Client: What surface of the target does this minibinder cover?

Consultant: A mostly helical, largely hydrophobic patch, with charged residues at its margins, on a resolvase/invertase-type recombinase catalytic domain-containing protein from the Terrabacteria group. None of these binders has been made or assayed, so structures and binding effects alike are computed predictions.

Client: The target sequence is MKVVGYLRVSTVDQEHGIAAQRAAIWGEADRRGWAVEFIEDAGKSGKDIDRPGITRALGLLSRGEADALVVSKLDRLSRSLSDFARLLDLASRQGWSIIALDLGIDTSTPTGKLVASVMAAVAQWERETIGLRTKEALAAAKAKGVHVGRPRKLDPAVARRIRNLRSRGHTYRAIADRLNADAVPLPGGGARWHPSGVRQTALRAS

The 68-residue starting binder is QRSFSESDRVFEELLELYKAMGDKEFFIELLKFLFNEEQLDEFERFVEEYGDDEERRRLKDIFKELRR

Folding the sequences together gives this model.
Amino acid sequence: MKVVGYLRVSTVDQEHGIAAQRAAIWGEADRRGWAVEFIEDAGKSGKDIDRPGITRALGLLSRGEADALVVSKLDRLSRSLSDFARLLDLASRQGWSIIALDLGIDTSTPTGKLVASVMAAVAQWERETIGLRTKEALAAAKAKGVHVGRPRKLDPAVARRIRNLRSRGHTYRAIADRLNADAVPLPGGGARWHPSGVRQTALRAS
Amino acid sequence: QRSFSESDRVFEELLELYKAMGDKEFFIELLKFLFNEEQLDEFERFVEEYGDDEERRRLKDIFKELRR
Repeated sequence: MKVVGYLRVSTVDQEHGIAAQRAAIWGEADRRGWAVEFIEDAGKSGKDIDRPGITRALGLLSRGEADALVVSKLDRLSRSLSDFARLLDLASRQGWSIIALDLGIDTSTPTGKLVASVMAAVAQWERETIGLRTKEALAAAKAKGVHVGRPRKLDPAVARRIRNLRSRGHTYRAIADRLNADAVPLPGGGARWHPSGVRQTALRAS
Repeated sequence: QRSFSESDRVFEELLELYKAMGDKEFFIELLKFLFNEEQLDEFERFVEEYGDDEERRRLKDIFKELRR
């Protein structure tokens, strides 16, 4: 059986280095007689979404060039149950398996298929619970006449201040930093100003 | 006839999984990964209300371990 051993570190993940992950997967591959191709994501960019290695790994699997995706720990692959459930569905539809050594998950086995089924069911349960609570909050807000999803009012003096600073050449980031330093309240009740919120405020005429 | 909730379906699948594998340590780690304390309490109540005597006995030790 040919497998893709997926290895991942972030800049802050000091306890589970690449060498340890490789050794764990290699040890299991030796015991089971797997042919292993390792693919690595080293998150030195500072962005968690920059994972070209996983994209390459999924490409190999989708083309049938490997039979399974192997990780030493499940959190190397996904930290959200919803994301993992999506990968399980993809693997099932494309005909490859997921193996996570830390939990002993192997979706090629009958027991591993049961684990995958349970995880998919939990992810679905969580999605429906979140969706219901969102619907209830929106219904309650509409019943009270609250304007959902928008700041209900903005102090015109704040809007004028933002536009004045912008016209003098200040960046949206510099303006946001200044507003936060002065503890200027956000119209939507958020904790702090961000450059995107400053930009939206500067671009609104009223 | 009982109306099936999504949680009831999940809990039944978990009982089926434990019966199939029988590995206590794996099952404990799986439950820690899947559930917060409220969800674990809900699963325990499900086992007490709808589980058979064997399921109640086997899972009693697991719930005790999870709350340690």

What does p.Leu14Phe + p.Glu42Ile do to the binder?

Consultant: The pair is predicted to be harmful. Leu14, in the binder's first helix, rests on target Val118, while Glu42, in the third, only grazes target Trp125. The mutant has no reliable placement on the target. A phenylalanine ring may crowd Val118, but the two effects cannot be separated.

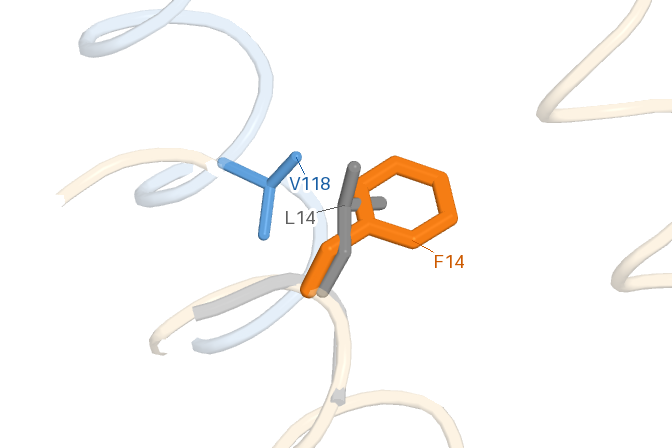
Close-up of p.Leu14Phe by target Val118, with the old side chain gray, the new one orange and target residues blue. Here and below, any dashes link polar atoms that lie close in one sampled model; the text goes by what most predictions agree on, which may be fewer bonds.

Client: What about p.Ser7Glu?

Consultant: It is expected to reduce affinity. The binder's small Ser7 lies against target Trp125, and with glutamate the binding position becomes uncertain. A longer, charged side chain apparently fits poorly in this version of the interface.

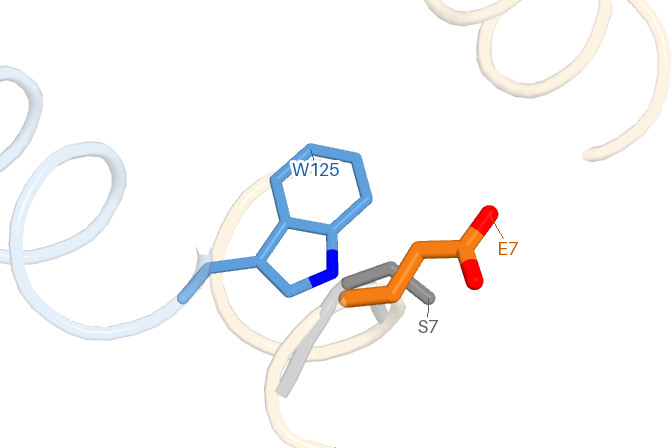
The p.Ser7Glu mutation beside target Trp125.

Client: And p.Ala20Val + p.Leu34Pro?

Consultant: This mutant is predicted to be harmful too, and its docking is unresolved. Binder Ala20 hardly reaches target Leu114, whereas Leu34, in the second helix, sits on target Leu81 and Val122. Proline lacks a backbone amide hydrogen and could distort that helix, though the valine may contribute.

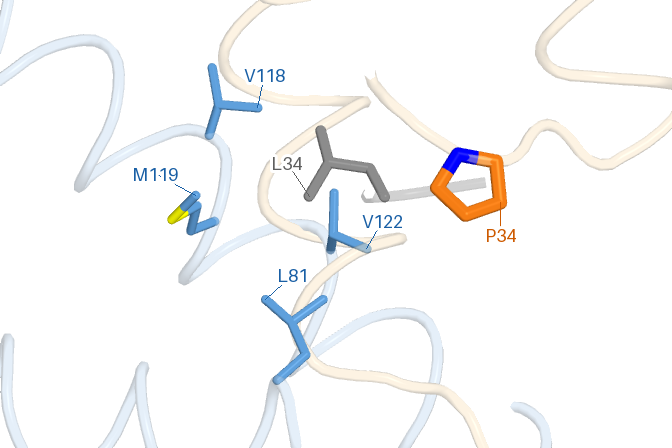
The p.Leu34Pro site with target Leu81, Val118, Met119 and Val122.

Client: How does p.Val10Tyr + p.Phe11Arg fare?

Consultant: Affinity is expected to fall. Binder Val10 nestles against target Ala121, Val122 and Trp125, and Phe11 also meets that tryptophan. No dependable arrangement emerges for the mutant. Added bulk at one position and charge at the other could each upset this nonpolar cluster.

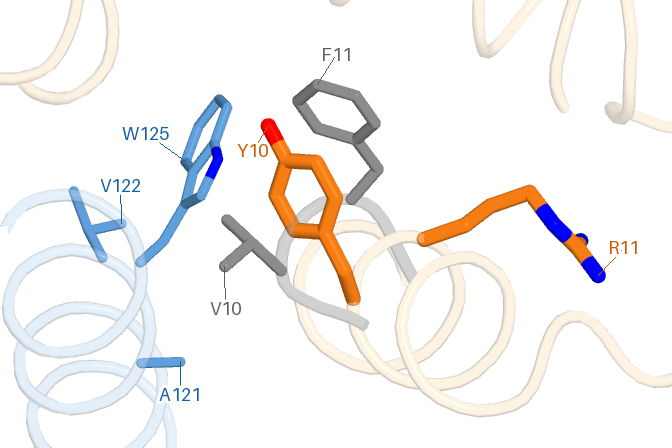
A view of p.Val10Tyr + p.Phe11Arg near target Ala121, Val122 and Trp125.

Client: What happens with p.Glu13Gln + p.Leu17Pro?

Consultant: Together they are predicted to be harmful. Binder Glu13 skims target Ser117, Val118 and Ala121, while Leu17 presses on target Leu114, Val115 and Val118. The new contacts are uncertain, but I suspect the proline, which removes a well-placed leucine and can kink the first helix.

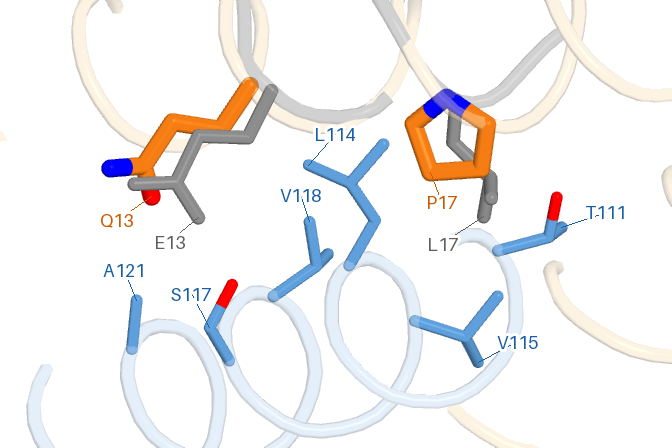
The p.Glu13Gln + p.Leu17Pro sites facing target Leu114, Val115, Ser117, Val118 and Ala121.

Client: And p.Arg9Trp + p.Phe11Tyr?

Consultant: They are expected to reduce affinity, leaving the binding position in doubt. Binder Arg9 has no lasting target contact, while Phe11 leans on target Trp125. Both replacements tried at position 11 add polarity, which may be unwelcome, but neither is tried alone.

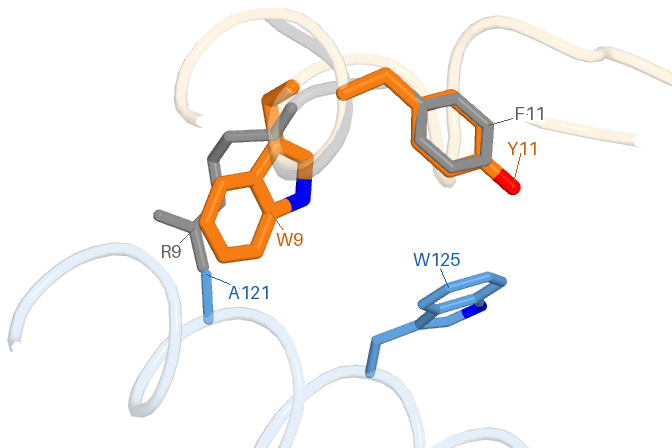
Target Ala121 and Trp125 with p.Arg9Trp + p.Phe11Tyr.

Client: What does p.Arg58Phe do?

Consultant: It is predicted to be harmless, with no clear gain. Neither side chain at this position in the binder's fourth helix holds a contact with the target. The starting design remains the running best.

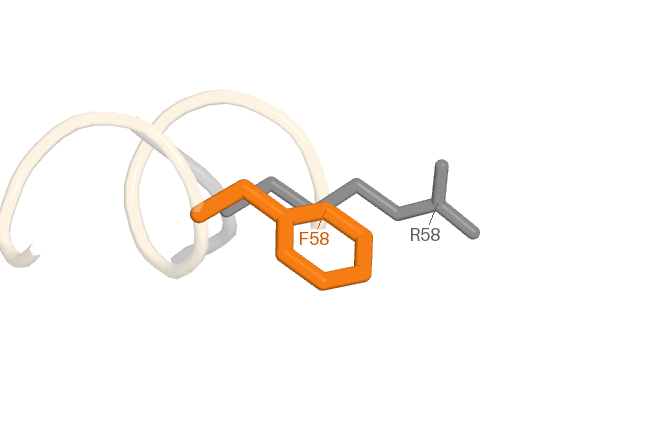
The p.Arg58Phe site, with no target residue near enough to draw.

Client: How about p.Glu13Met + p.Gln39Lys + p.Glu42Ile?

Consultant: This trio is predicted to be helpful and becomes the running best. The binder shifts, and Met13 settles onto target Ser117, Val118 and Ala121, which glutamate only skimmed. Binder Lys39 keeps glutamine's contact with target Trp125 and adds Glu126, while Ile42 still just brushes Trp125. Methionine plausibly suits the mostly nonpolar patch, and lysine the acidic neighbor, but credit belongs to the set.

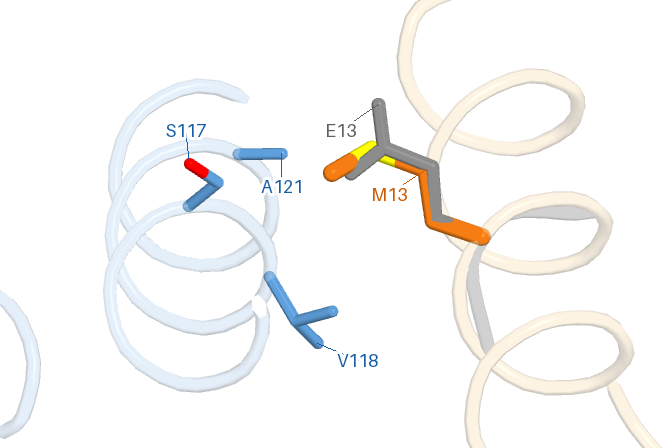
The p.Glu13Met mutation against target Ser117, Val118 and Ala121.

Client: On that background, what does p.Phe26Lys do?

Consultant: It is expected to reduce affinity sharply. Phe26, in the binder's second helix, covers target Leu103, and the lysine mutant cannot be placed with confidence. This arrangement seems to depend on the ring's hydrophobic contact.

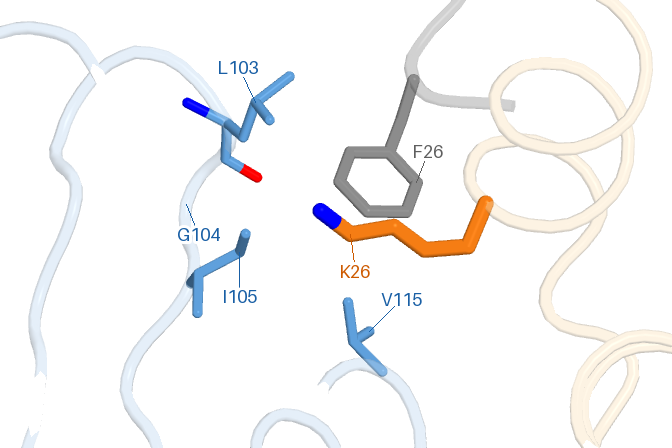
The p.Phe26Lys site near target Leu103, Gly104, Ile105 and Val115.

Client: And p.Glu38Val + p.Glu49Gly?

Consultant: The combination is predicted to be harmful. In the binder's third helix, position 38 grazes target Arg133 before and after, and position 49 stays clear of the target. The binder moves, but these contacts do not explain the loss. Glycine may loosen the helix.

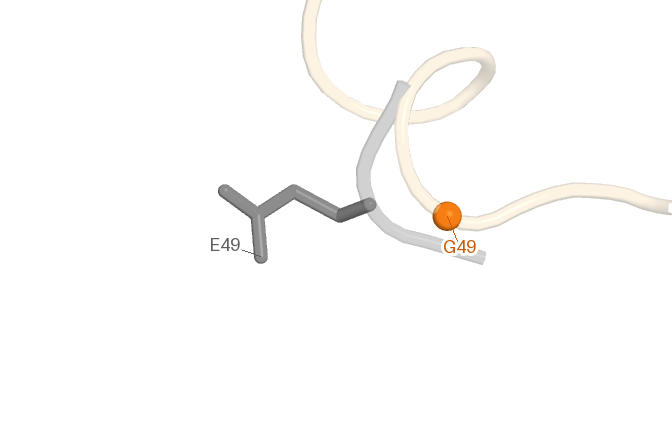
The p.Glu49Gly site, with no target residue in drawing range.

Client: What about p.Lys39His?

Consultant: A large drop in affinity is expected. Binder Lys39 lies along target Trp125 and Glu126, and histidine leaves no trustworthy docking. Being shorter and mostly uncharged, it probably cannot match lysine's reach across the ring toward the acid.

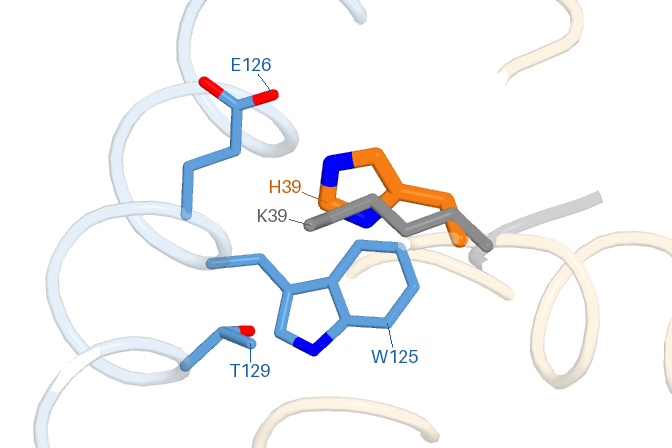
The p.Lys39His mutation with target Trp125, Glu126 and Thr129.

Client: What does p.Arg58Phe do in the current running best?

Consultant: Here it is predicted to be helpful, and it is carried forward. The binder repositions, yet its residue 58 still makes no stable target contact. The contacts leave the gain unexplained; an indirect effect through the binder's fold is possible.

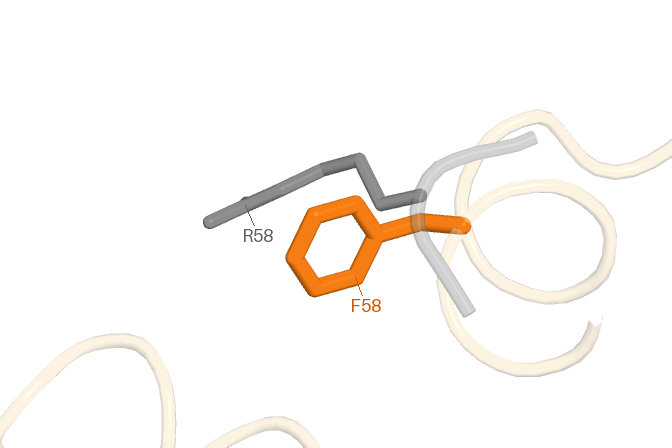
A view of p.Arg58Phe, with no target residue close enough to show.

Client: And p.Arg2Tyr + p.Phe4Gly + p.Lys39Glu?

Consultant: These are expected to reduce affinity. The binder shifts, its position 2 loses a faint touch on target Glu128, and position 4 stays out of contact. Binder Glu39 still meets target Trp125 and Glu126, but lysine's salt bridge to Glu126 gives way to two neighboring negative charges. That repulsion is a likely cause, though it is not isolated.

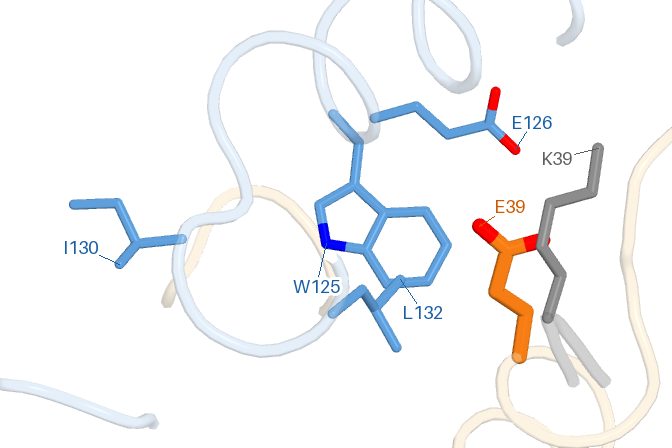
The p.Lys39Glu site among target Trp125, Glu126, Ile130 and Leu132.

Client: How does p.Leu34Ile + p.Glu49Asp turn out?

Consultant: Predicted to be helpful, it becomes the running best. Binder Ile34 retains leucine's contacts with target Leu81, Met119 and Val122, while Asp49 gives up a backbone hydrogen bond to target Arg173 and contact with Pro195. As the binder moves, its Ile42 gains target Ile130 and its Phe46 gains target Thr129, but its Val10, Phe35 and Lys39 leave Trp125. The benefit may lie in this overall reseating.

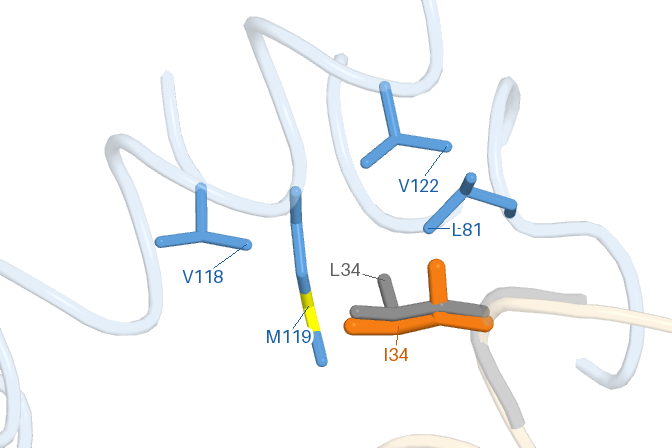
The p.Leu34Ile mutation facing target Leu81, Val118, Met119 and Val122.

Client: What about p.Ser7Glu + p.Leu15Tyr?

Consultant: The pair is expected to enhance affinity, and both are kept. Binder Glu7 lies against target Trp125, as serine did, and adds a hydrogen bond to it. Position 15 stays off the target. With another shift, binder Phe26 gains target Asp102 and Gly104, and Lys39 gains Val122, while binder Ser3, Glu6 and Val10 lose target Thr129, Trp125 and Ala121, respectively. Glutamate alone hurt the starting design, so its value probably depends on the altered background or the tyrosine.

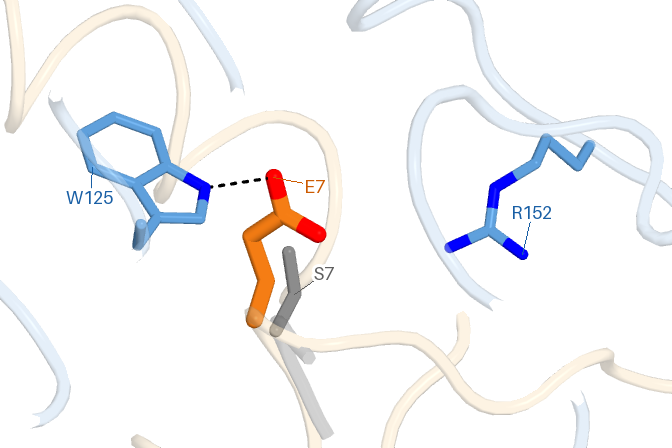
The p.Ser7Glu site with target Trp125 and Arg152.

Client: And p.Phe26Lys + p.Phe46Lys?

Consultant: This mutant is predicted to be helpful and takes over as the running best. The binder adjusts again, and its Lys26 keeps target Leu103 while dropping the ring's contacts with Asp102 and Gly104. Binder position 46 has no steady target contact before or after. Lysine's hydrocarbon stem may now cover Leu103 adequately, but given its earlier large cost, the background or Lys46 probably matters.

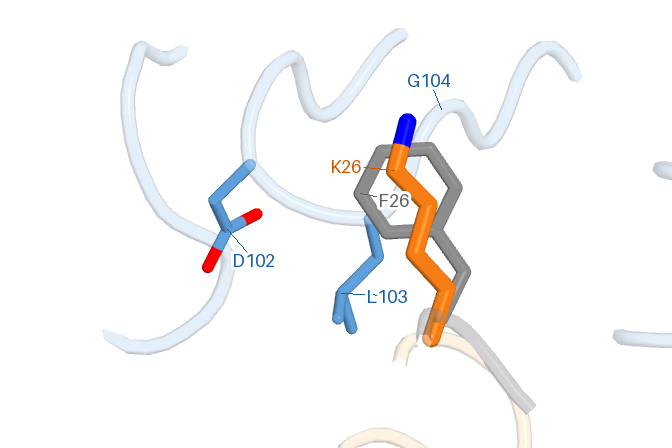
The p.Phe26Lys mutation beside target Asp102, Leu103 and Gly104.

Client: What does p.Leu14Ala + p.Glu16Asp + p.Glu38Asp do?

Consultant: It is predicted to be very harmful. Binder positions 14 and 38 lose light touches on target Val118 and Ile130, respectively, and position 16 still brushes target Leu114. Binder Val10 even gains target Ala121 and Trp125, and Phe35 gains Val122, so contacts hardly explain so large a loss. Alanine may leave a cavity in the binder, and aspartate favors helices less than glutamate does.

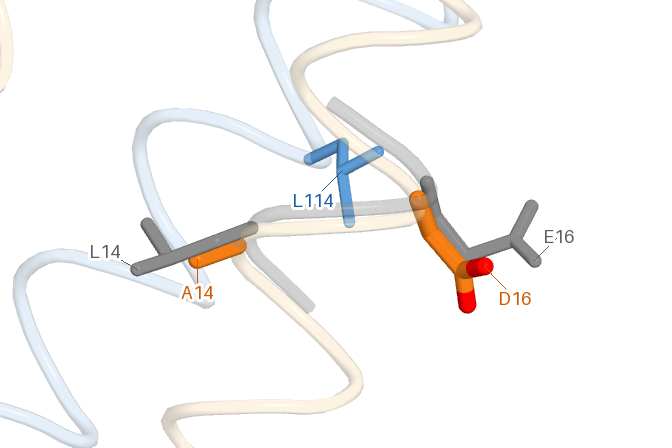
The p.Leu14Ala + p.Glu16Asp sites with target Leu114.

Client: And p.Lys26Gln + p.Phe43Tyr?

Consultant: Lower affinity is expected. Binder Gln26 still meets target Leu103, and Tyr43, like phenylalanine, meets target Trp125. Binder Val10 and Phe35 gain target Ala121 and Val122, respectively, but binder Leu30 leaves Leu103 and Lys39 leaves Val122. The lost charge or the added hydroxyl could be responsible.

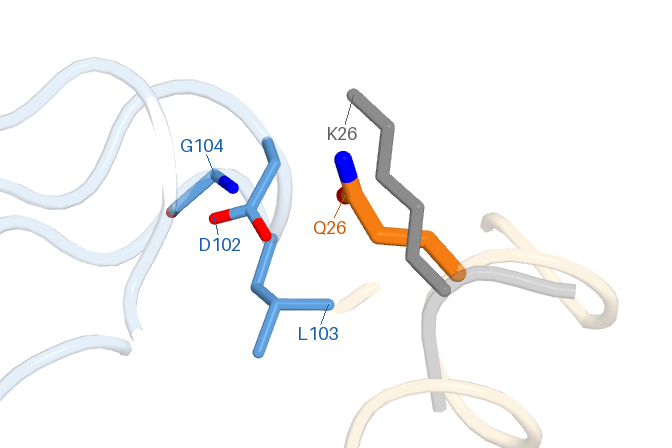
The p.Lys26Gln site near target Asp102, Leu103 and Gly104.

Client: Which design is best overall?

Consultant: The one carrying p.Ser7Glu + p.Glu13Met + p.Leu15Tyr + p.Phe26Lys + p.Leu34Ile + p.Gln39Lys + p.Glu42Ile + p.Phe46Lys + p.Glu49Asp + p.Arg58Phe. It is predicted to bind far better than the start, with a confidently modelled interface. Its sequence is QRSFSEEDRVFEMLYELYKAMGDKEKFIELLKFIFNEEKLDIFERKVEDYGDDEERRFLKDIFKELRR

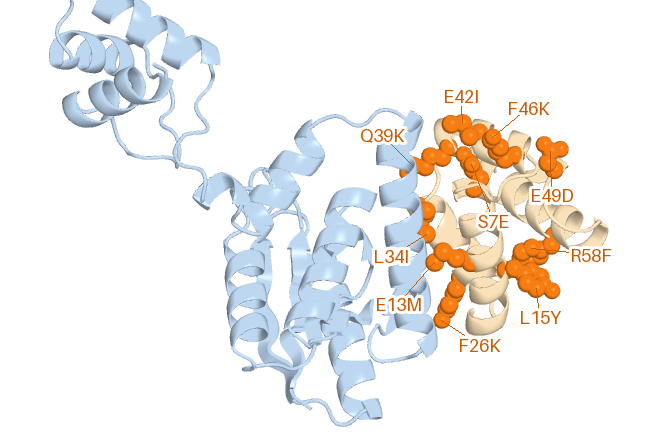
The whole final complex, with the target pale blue, the binder pale orange and side chains that differ from the start as orange spheres.

Client: So what does this target want from a binder?

Consultant: The predictions favor nonpolar side chains along the target helix from Leu114 to Val122, supplied by binder Val10, Met13 and Leu17. From the binder's second helix, Leu30 covers target Leu103 and Val115, aromatic Phe33 reaches target Leu74, Arg79, Leu81, Phe84 and Met119, and branched Ile34 meets target Leu81, Met119 and Val122.

Target Trp125 is a hub, contacted by binder Ile42 and Phe43 and hydrogen-bonded by Glu7. Binder position 39 favors a long, positive side chain that lies across that tryptophan and pairs with target Glu126. Binder Glu7 and Lys26 are favored only in context, since each hurts when introduced alone into an earlier design.

The predictions argue against histidine or an acid at binder position 39. More tentatively, because these come in combinations, they disfavor prolines in the contacting helices, a bulky residue at 10, added polarity at 11, and enlarging or shrinking Leu14.